Engineer: The target is a LysM peptidoglycan-binding domain-containing protein from Pseudonocardia, possibly just one domain of it: MMSAGAVVGLGSVAEAAGGATARSAVPAATAEVTVRTGDTMWDVARRSAPGVDVSAVVERIVADNGLSTVSLRPGQILRVPAG

The starting nanobody, numbered sequentially along its chain, is: QVQLVETGGGLVQPGGSLRLSCTASGFTVRGKLMTWYRQAPGKQRELVAVILTRLGLTNYTDSVRGRFTISRDNTKNMVYLQMNSLKPEDTAVYYCNVLYSDSWGQGTQVTVSS

Here is the predicted structure of the unmutated complex.
Amino acid sequence: MMSAGAVVGLGSVAEAAGGATARSAVPAATAEVTVRTGDTMWDVARRSAPGVDVSAVVERIVADNGLSTVSLRPGQILRVPAG
Amino acid sequence: QVQLVETGGGLVQPGGSLRLSCTASGFTVRGKLMTWYRQAPGKQRELVAVILTRLGLTNYTDSVRGRFTISRDNTKNMVYLQMNSLKPEDTAVYYCNVLYSDSWGQGTQVTVSS
Repeated sequence: MMSAGAVVGLGSVAEAAGGATARSAVPAATAEVTVRTGDTMWDVARRSAPGVDVSAVVERIVADNGLSTVSLRPGQILRVPAG
Repeated sequence: QVQLVETGGGLVQPGGSLRLSCTASGFTVRGKLMTWYRQAPGKQRELVAVILTRLGLTNYTDSVRGRFTISRDNTKNMVYLQMNSLKPEDTAVYYCNVLYSDSWGQGTQVTVSS
């Protein structure tokens, strides 16, 4: 059974002024990782920045890597937030 | 109070179509990874489709790819699942949710039977 707090990312209820509280909580530093067999984008996101709003991390990965999809291929190299 | 209300289920024949709707309240769907899950009797709930609502980027489990389409209307705070070419194995209760949330709605029953 899947279990996760609705707003565990802490920034998901953040002030409207930034909308970016979740994004600003995303680490600025990055590292390159190789997608593993069976990885989803959200698996990679959770692993790279634990405790950060997963949606915000995914959006950063999409932007930083110029992606047009959230589908991943094994062996794909991604630049991800390092946290 | 976070709530998700799923509608649009029903009984259809194989090959038929249904469109499910998810109305969210207590939070904004824009900026979320919104999902549809399904649970058949005696089985674990399984992820069917996901959408990154800000950008409209989607993904699907292999068994529904090409037949189902997830979409959203951020201004109405709604998520949809268009289900085409339905098969008996698609019979399940369908739920929408925010990815990794444990705050479930009642779901909507889809039954595909001749």

Where does it sit?

Analyst: On target helix residues W42, R46, V54, S55, V58, E59 and V62, and the loop from S68 to S71. Every structure and outcome here is computed, with no binding measurements behind it.

Engineer: The first candidate is L33E/S101R. In CDR1, L33 packs against target V54, S55 and V58; S101 in CDR3 has no steady contact.

Analyst: Predicted binding is far weaker, and no reliable pose emerges. Burying a carboxylate against valines is probably costly, though R101 could contribute.

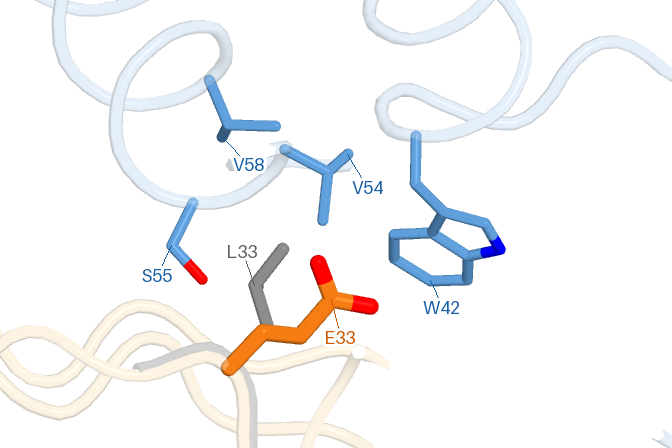
L33E near target W42, V54, S55 and V58, with the old side chain gray, the new one orange and target residues blue. Each close-up shows one of several predicted models, with close polar atoms joined by dashes; the text goes by what most predictions agree on, which may be fewer bonds.

Engineer: What about Y100V? That CDR3 tyrosine lies against target W42, R46 and V54.

Analyst: Predicted affinity falls sharply, with no trustworthy pose. Valine presumably cannot span the surface the ring covers.

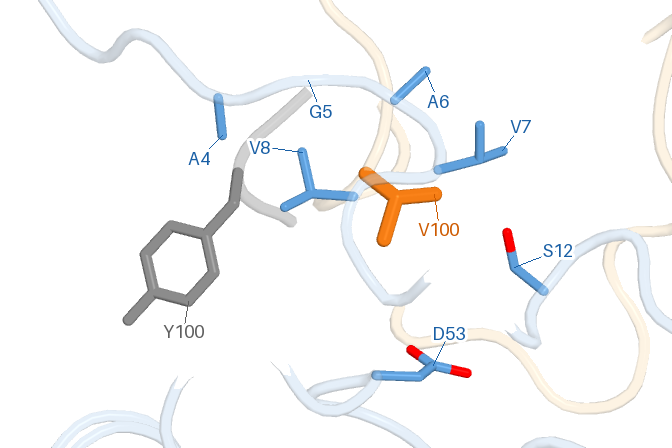
Y100V laid onto the parent's pose, with target A4 to V8, S12 and D53.

Engineer: Next is G31R/L57M. G31 grazes target S55 and E59, while L57 in CDR2 rests on target V62, S68, T69 and V70.

Analyst: Predicted binding is improved, making this the parent. The pose shifts, and R31 makes a backbone hydrogen bond to target S55, despite approaching the like-charged target R23. M57 keeps leucine's partners. Binder L52 gains packing on S55, while L33 loses its S55 hydrogen bond and V58 contact. Either change could explain the gain.

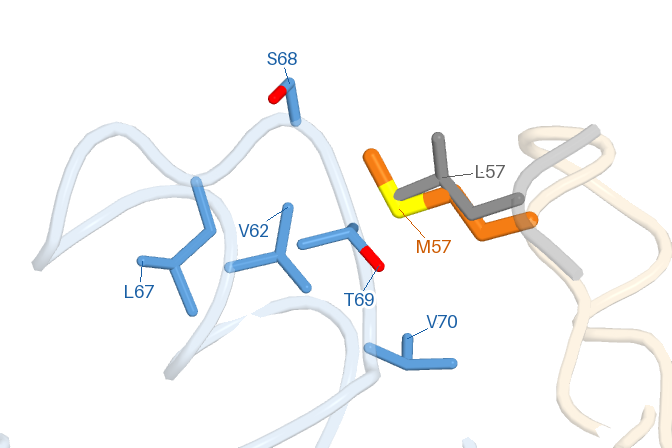
L57M beside target V62 and L67 to V70.

Engineer: And R30S/N59D? R30 has no lasting contact, and N59 in CDR2 hydrogen-bonds to target S71.

Analyst: The modelled interaction gets stronger, so both carry forward. S30 stays free and D59 keeps the bond. A carboxylate may accept it better, but the contacts don't settle the cause.

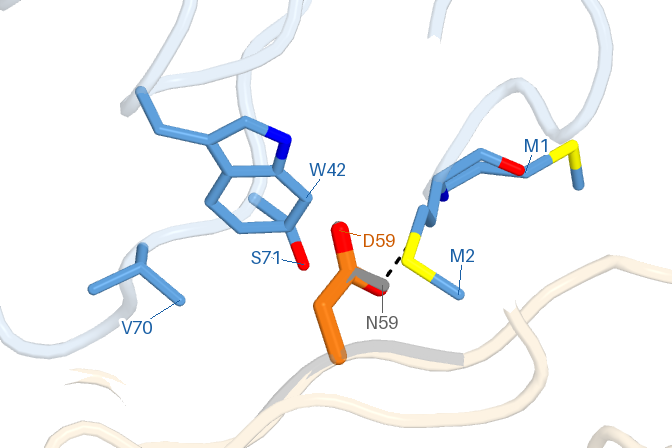
N59D with target W42, V70 and S71.

Engineer: Then K32S/L52I. K32 brushes target S55, and L52 in CDR2 packs against target V58 and E59.

Analyst: It scores far below the parent and has no dependable pose. Isoleucine branches nearer the backbone and may fit poorly against the helix, although losing the lysine could also matter.

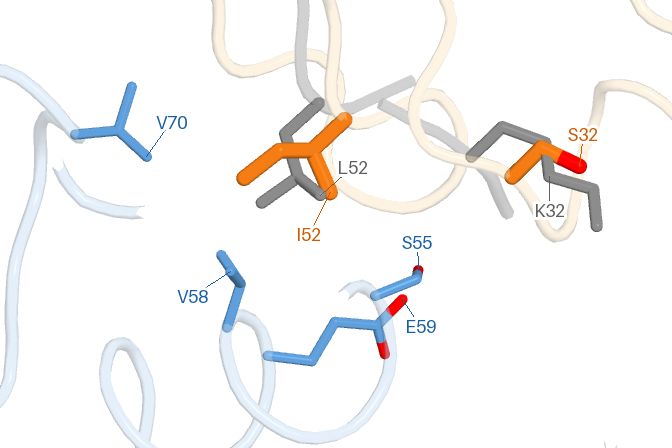
L52I and K32S with target S55, V58, E59 and V70.

Engineer: How does K32R/Y100H fare, replacing that lysine and the ring on target W42, R46 and V54?

Analyst: Predicted binding is greatly reduced. R32 still only brushes target S55, and H100 just skims R46. The pose moves, and binder R31 loses a salt bridge it makes to target E59 in the parent. The smaller, more polar ring is the likelier cause.

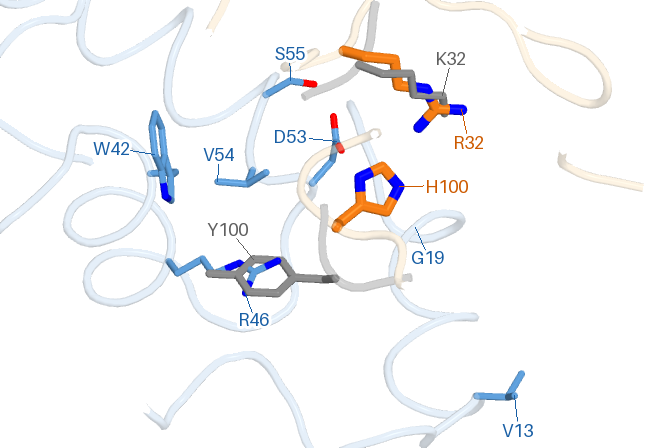
Y100H and K32R with target W42, R46, D53, V54 and S55.

Engineer: Consider L55V/D102N. L55 in CDR2 lightly touches target V62; D102 in CDR3 has no regular partner.

Analyst: Predicted affinity drops a long way. Neither new residue holds a contact, and in the shifted pose the backbone bond to target S55 passes from binder R31 to L33. Shorter reach at binder position 55 may hurt, but so might the lost charge.

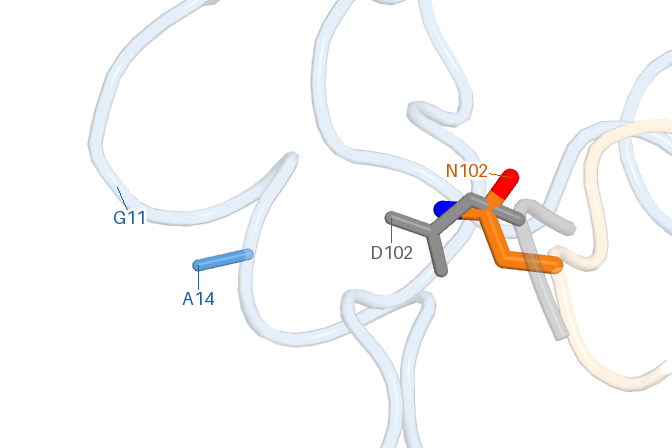
D102N with target G11 and A14.

Engineer: What does L55W do to that same light contact with target V62?

Analyst: Predicted affinity rises, and this becomes the parent. W55 packs on target E59 and V62, its broad ring plausibly covering helix surface that leucine hardly reaches. As the pose adjusts, binder R31 packs on E59, L52 reaches target V70, and L33 takes over the S55 backbone bond from R31.

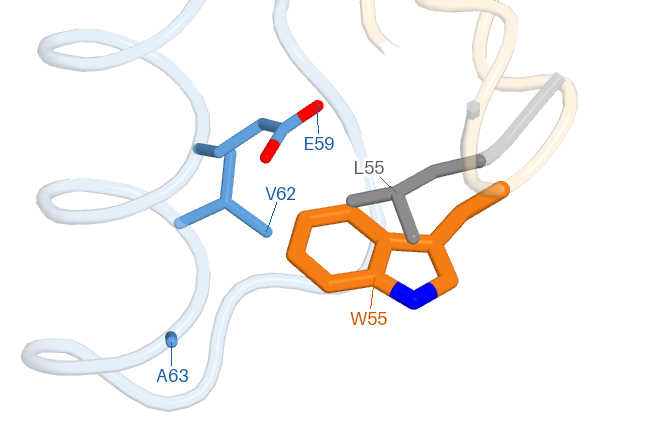
L55W with target E59, V62 and A63.

Engineer: Now L33I/L99F. L33 sits on target V54, S55 and V58, and L99 in CDR3 on target W42.

Analyst: The modelled interaction gets much weaker, with no convincing pose. Both residues remain hydrophobic, which suggests shape matters at one or both positions.

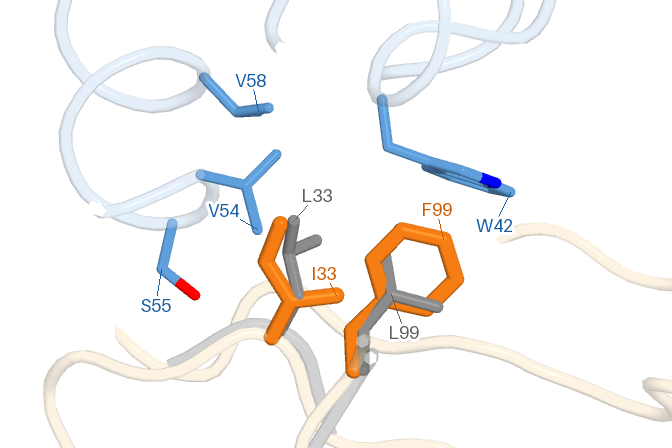
L33I and L99F with target W42, V54, S55 and V58.

Engineer: How about Y100K, at the ring contacting target W42, R46 and V54?

Analyst: This scores well below the parent. K100 packs only on R46, bringing positive charges together, and binder L33 loses target V54. Repulsion probably compounds the loss of aromatic packing.

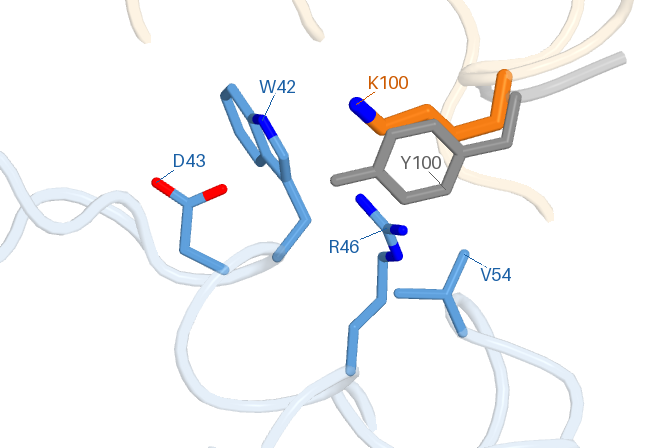
Y100K with target W42, D43, R46 and V54.

Engineer: Take L33G/L52V. L33 covers target V54, S55 and V58; L52 now covers target V58, E59 and V70.

Analyst: Predicted binding is much weaker, and the pose is uncertain. Trimming both leucines likely leaves gaps around target V58, though their effects can't be separated.

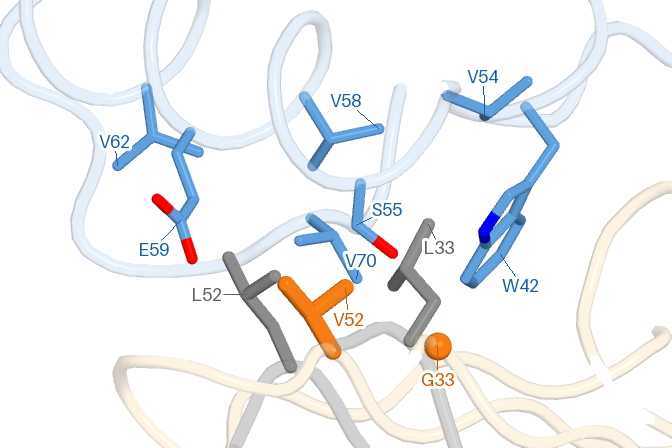
L52V and L33G with target V54, S55, V58, E59 and V70.

Engineer: And L33A alone, at that V54, S55 and V58 patch of the target?

Analyst: Predicted affinity falls steeply. A33 keeps the backbone bond to S55 but packs on target W42 instead. The pose shifts, parting binder L52 from target E59 and binder D59 from target S71. The leucine side chain seems to seat the wider interface.

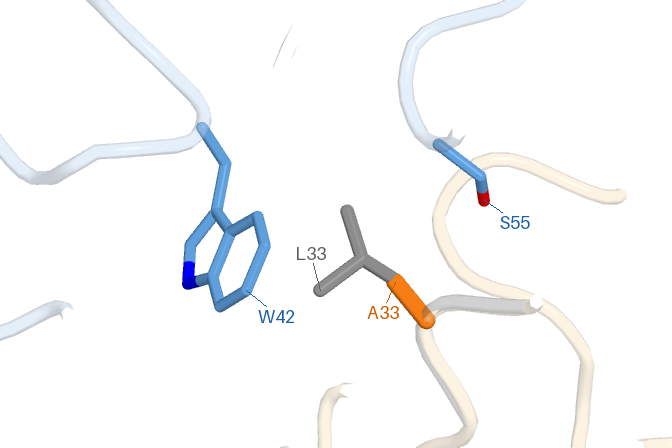
L33A with target W42 and S55.

Engineer: W55L/M57L restores two starting residues. W55 lies on target E59 and V62, and M57 on target V62, S68, T69 and V70.

Analyst: Predicted binding is reduced. L57 keeps methionine's partners, but L55 holds only V62. Binder R31 stops packing on E59 and takes the target S55 bond from L33, while binder D59 gains packing on target S71. Given the earlier L55W result, losing the indole probably explains much of the decline.

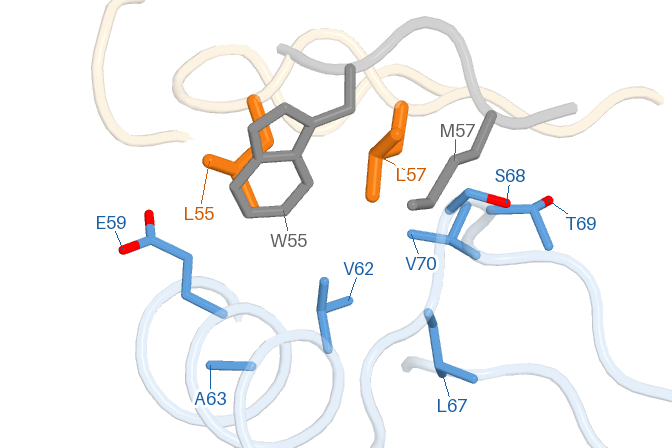
M57L and W55L with target E59, V62 and S68 to V70.

Engineer: What of T58S? This CDR2 threonine just grazes target V70 and S71.

Analyst: Predicted binding is essentially unchanged, and the parent stays. Serine grazes the same residues, so the methyl group appears to add little.

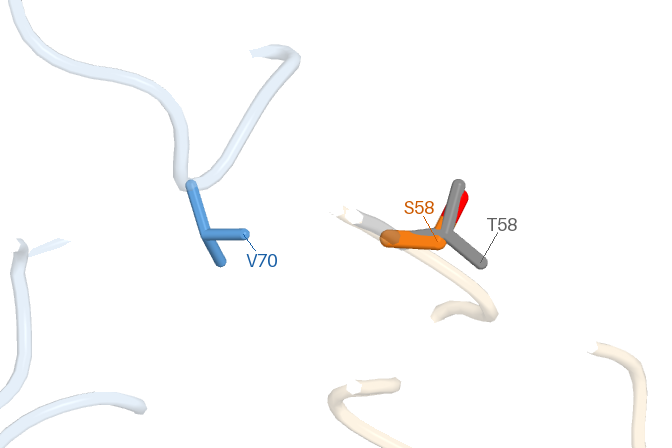
T58S beside target V70.

Engineer: Then L52S/L99G, where L52 meets target V58, E59 and V70, and L99 meets target W42?

Analyst: The candidate scores far below the parent, without a credible pose. Stripping hydrophobic packing from two parts of the site is the likely reason, with neither change isolated.

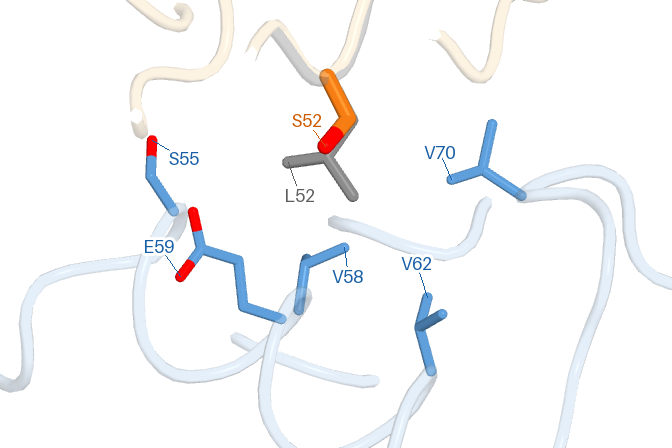
L52S with target S55, V58, E59, V62 and V70.

Engineer: And L33E/V50Y? L33 lies on target V54, S55 and V58, and V50 in CDR2 touches target W42.

Analyst: Predicted binding is greatly reduced, and no pose can be trusted. Glutamate again faces a largely nonpolar patch, and tyrosine may crowd W42, though it is never tried alone.

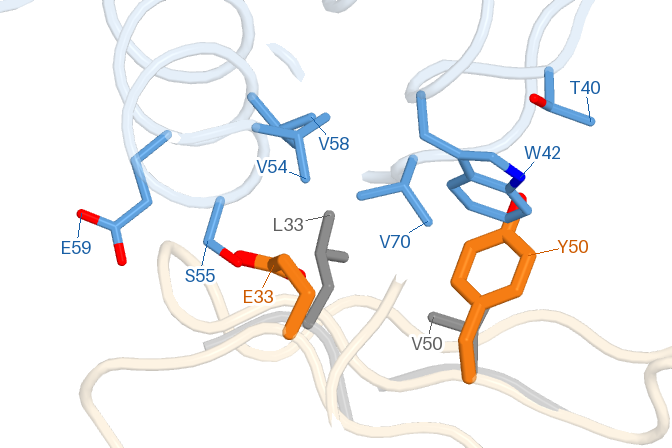
L33E and V50Y with target W42, V54, S55 and V58.

Engineer: Which design comes out best overall?

Analyst: R30S/G31R/L55W/L57M/N59D, with a confidently modelled interface and far stronger predicted binding than the start: QVQLVETGGGLVQPGGSLRLSCTASGFTVSRKLMTWYRQAPGKQRELVAVILTRWGMTDYTDSVRGRFTISRDNTKNMVYLQMNSLKPEDTAVYYCNVLYSDSWGQGTQVTVSS

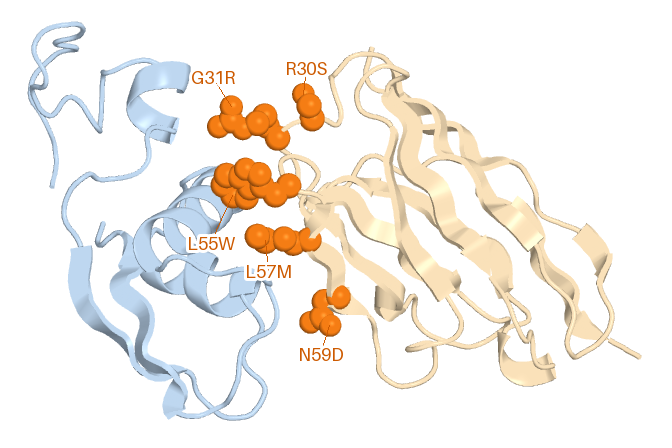
The final complex, target pale blue and binder pale orange, with side chains that differ from the start as orange spheres.

Engineer: So what does this target want from a binder?

Analyst: The predictions favor a closely fitted hydrophobic core. Binder L47, V50, L99 and Y100 gather around target W42, with the tyrosine also reaching R46 and V54. Binder L33 and L52 cover the helix around target V58, and W55 spreads over target E59 and V62. Single changes give the clearest support for leucine at 33, tyrosine at 100 and tryptophan at 55.

Around that core, binder R31 and R54 form salt bridges with target E59, M57 lies along the target loop, and D59 hydrogen-bonds to target S71. Their individual contributions remain unresolved, while binder position 58 tolerates serine.

The predictions argue against shrinking the side chains at binder 33 or 100, or placing a positive charge beside target R46. With less certainty, since these come from paired changes, they also disfavor a carboxylate at binder 33 and reshaping the leucines at 52 and 99.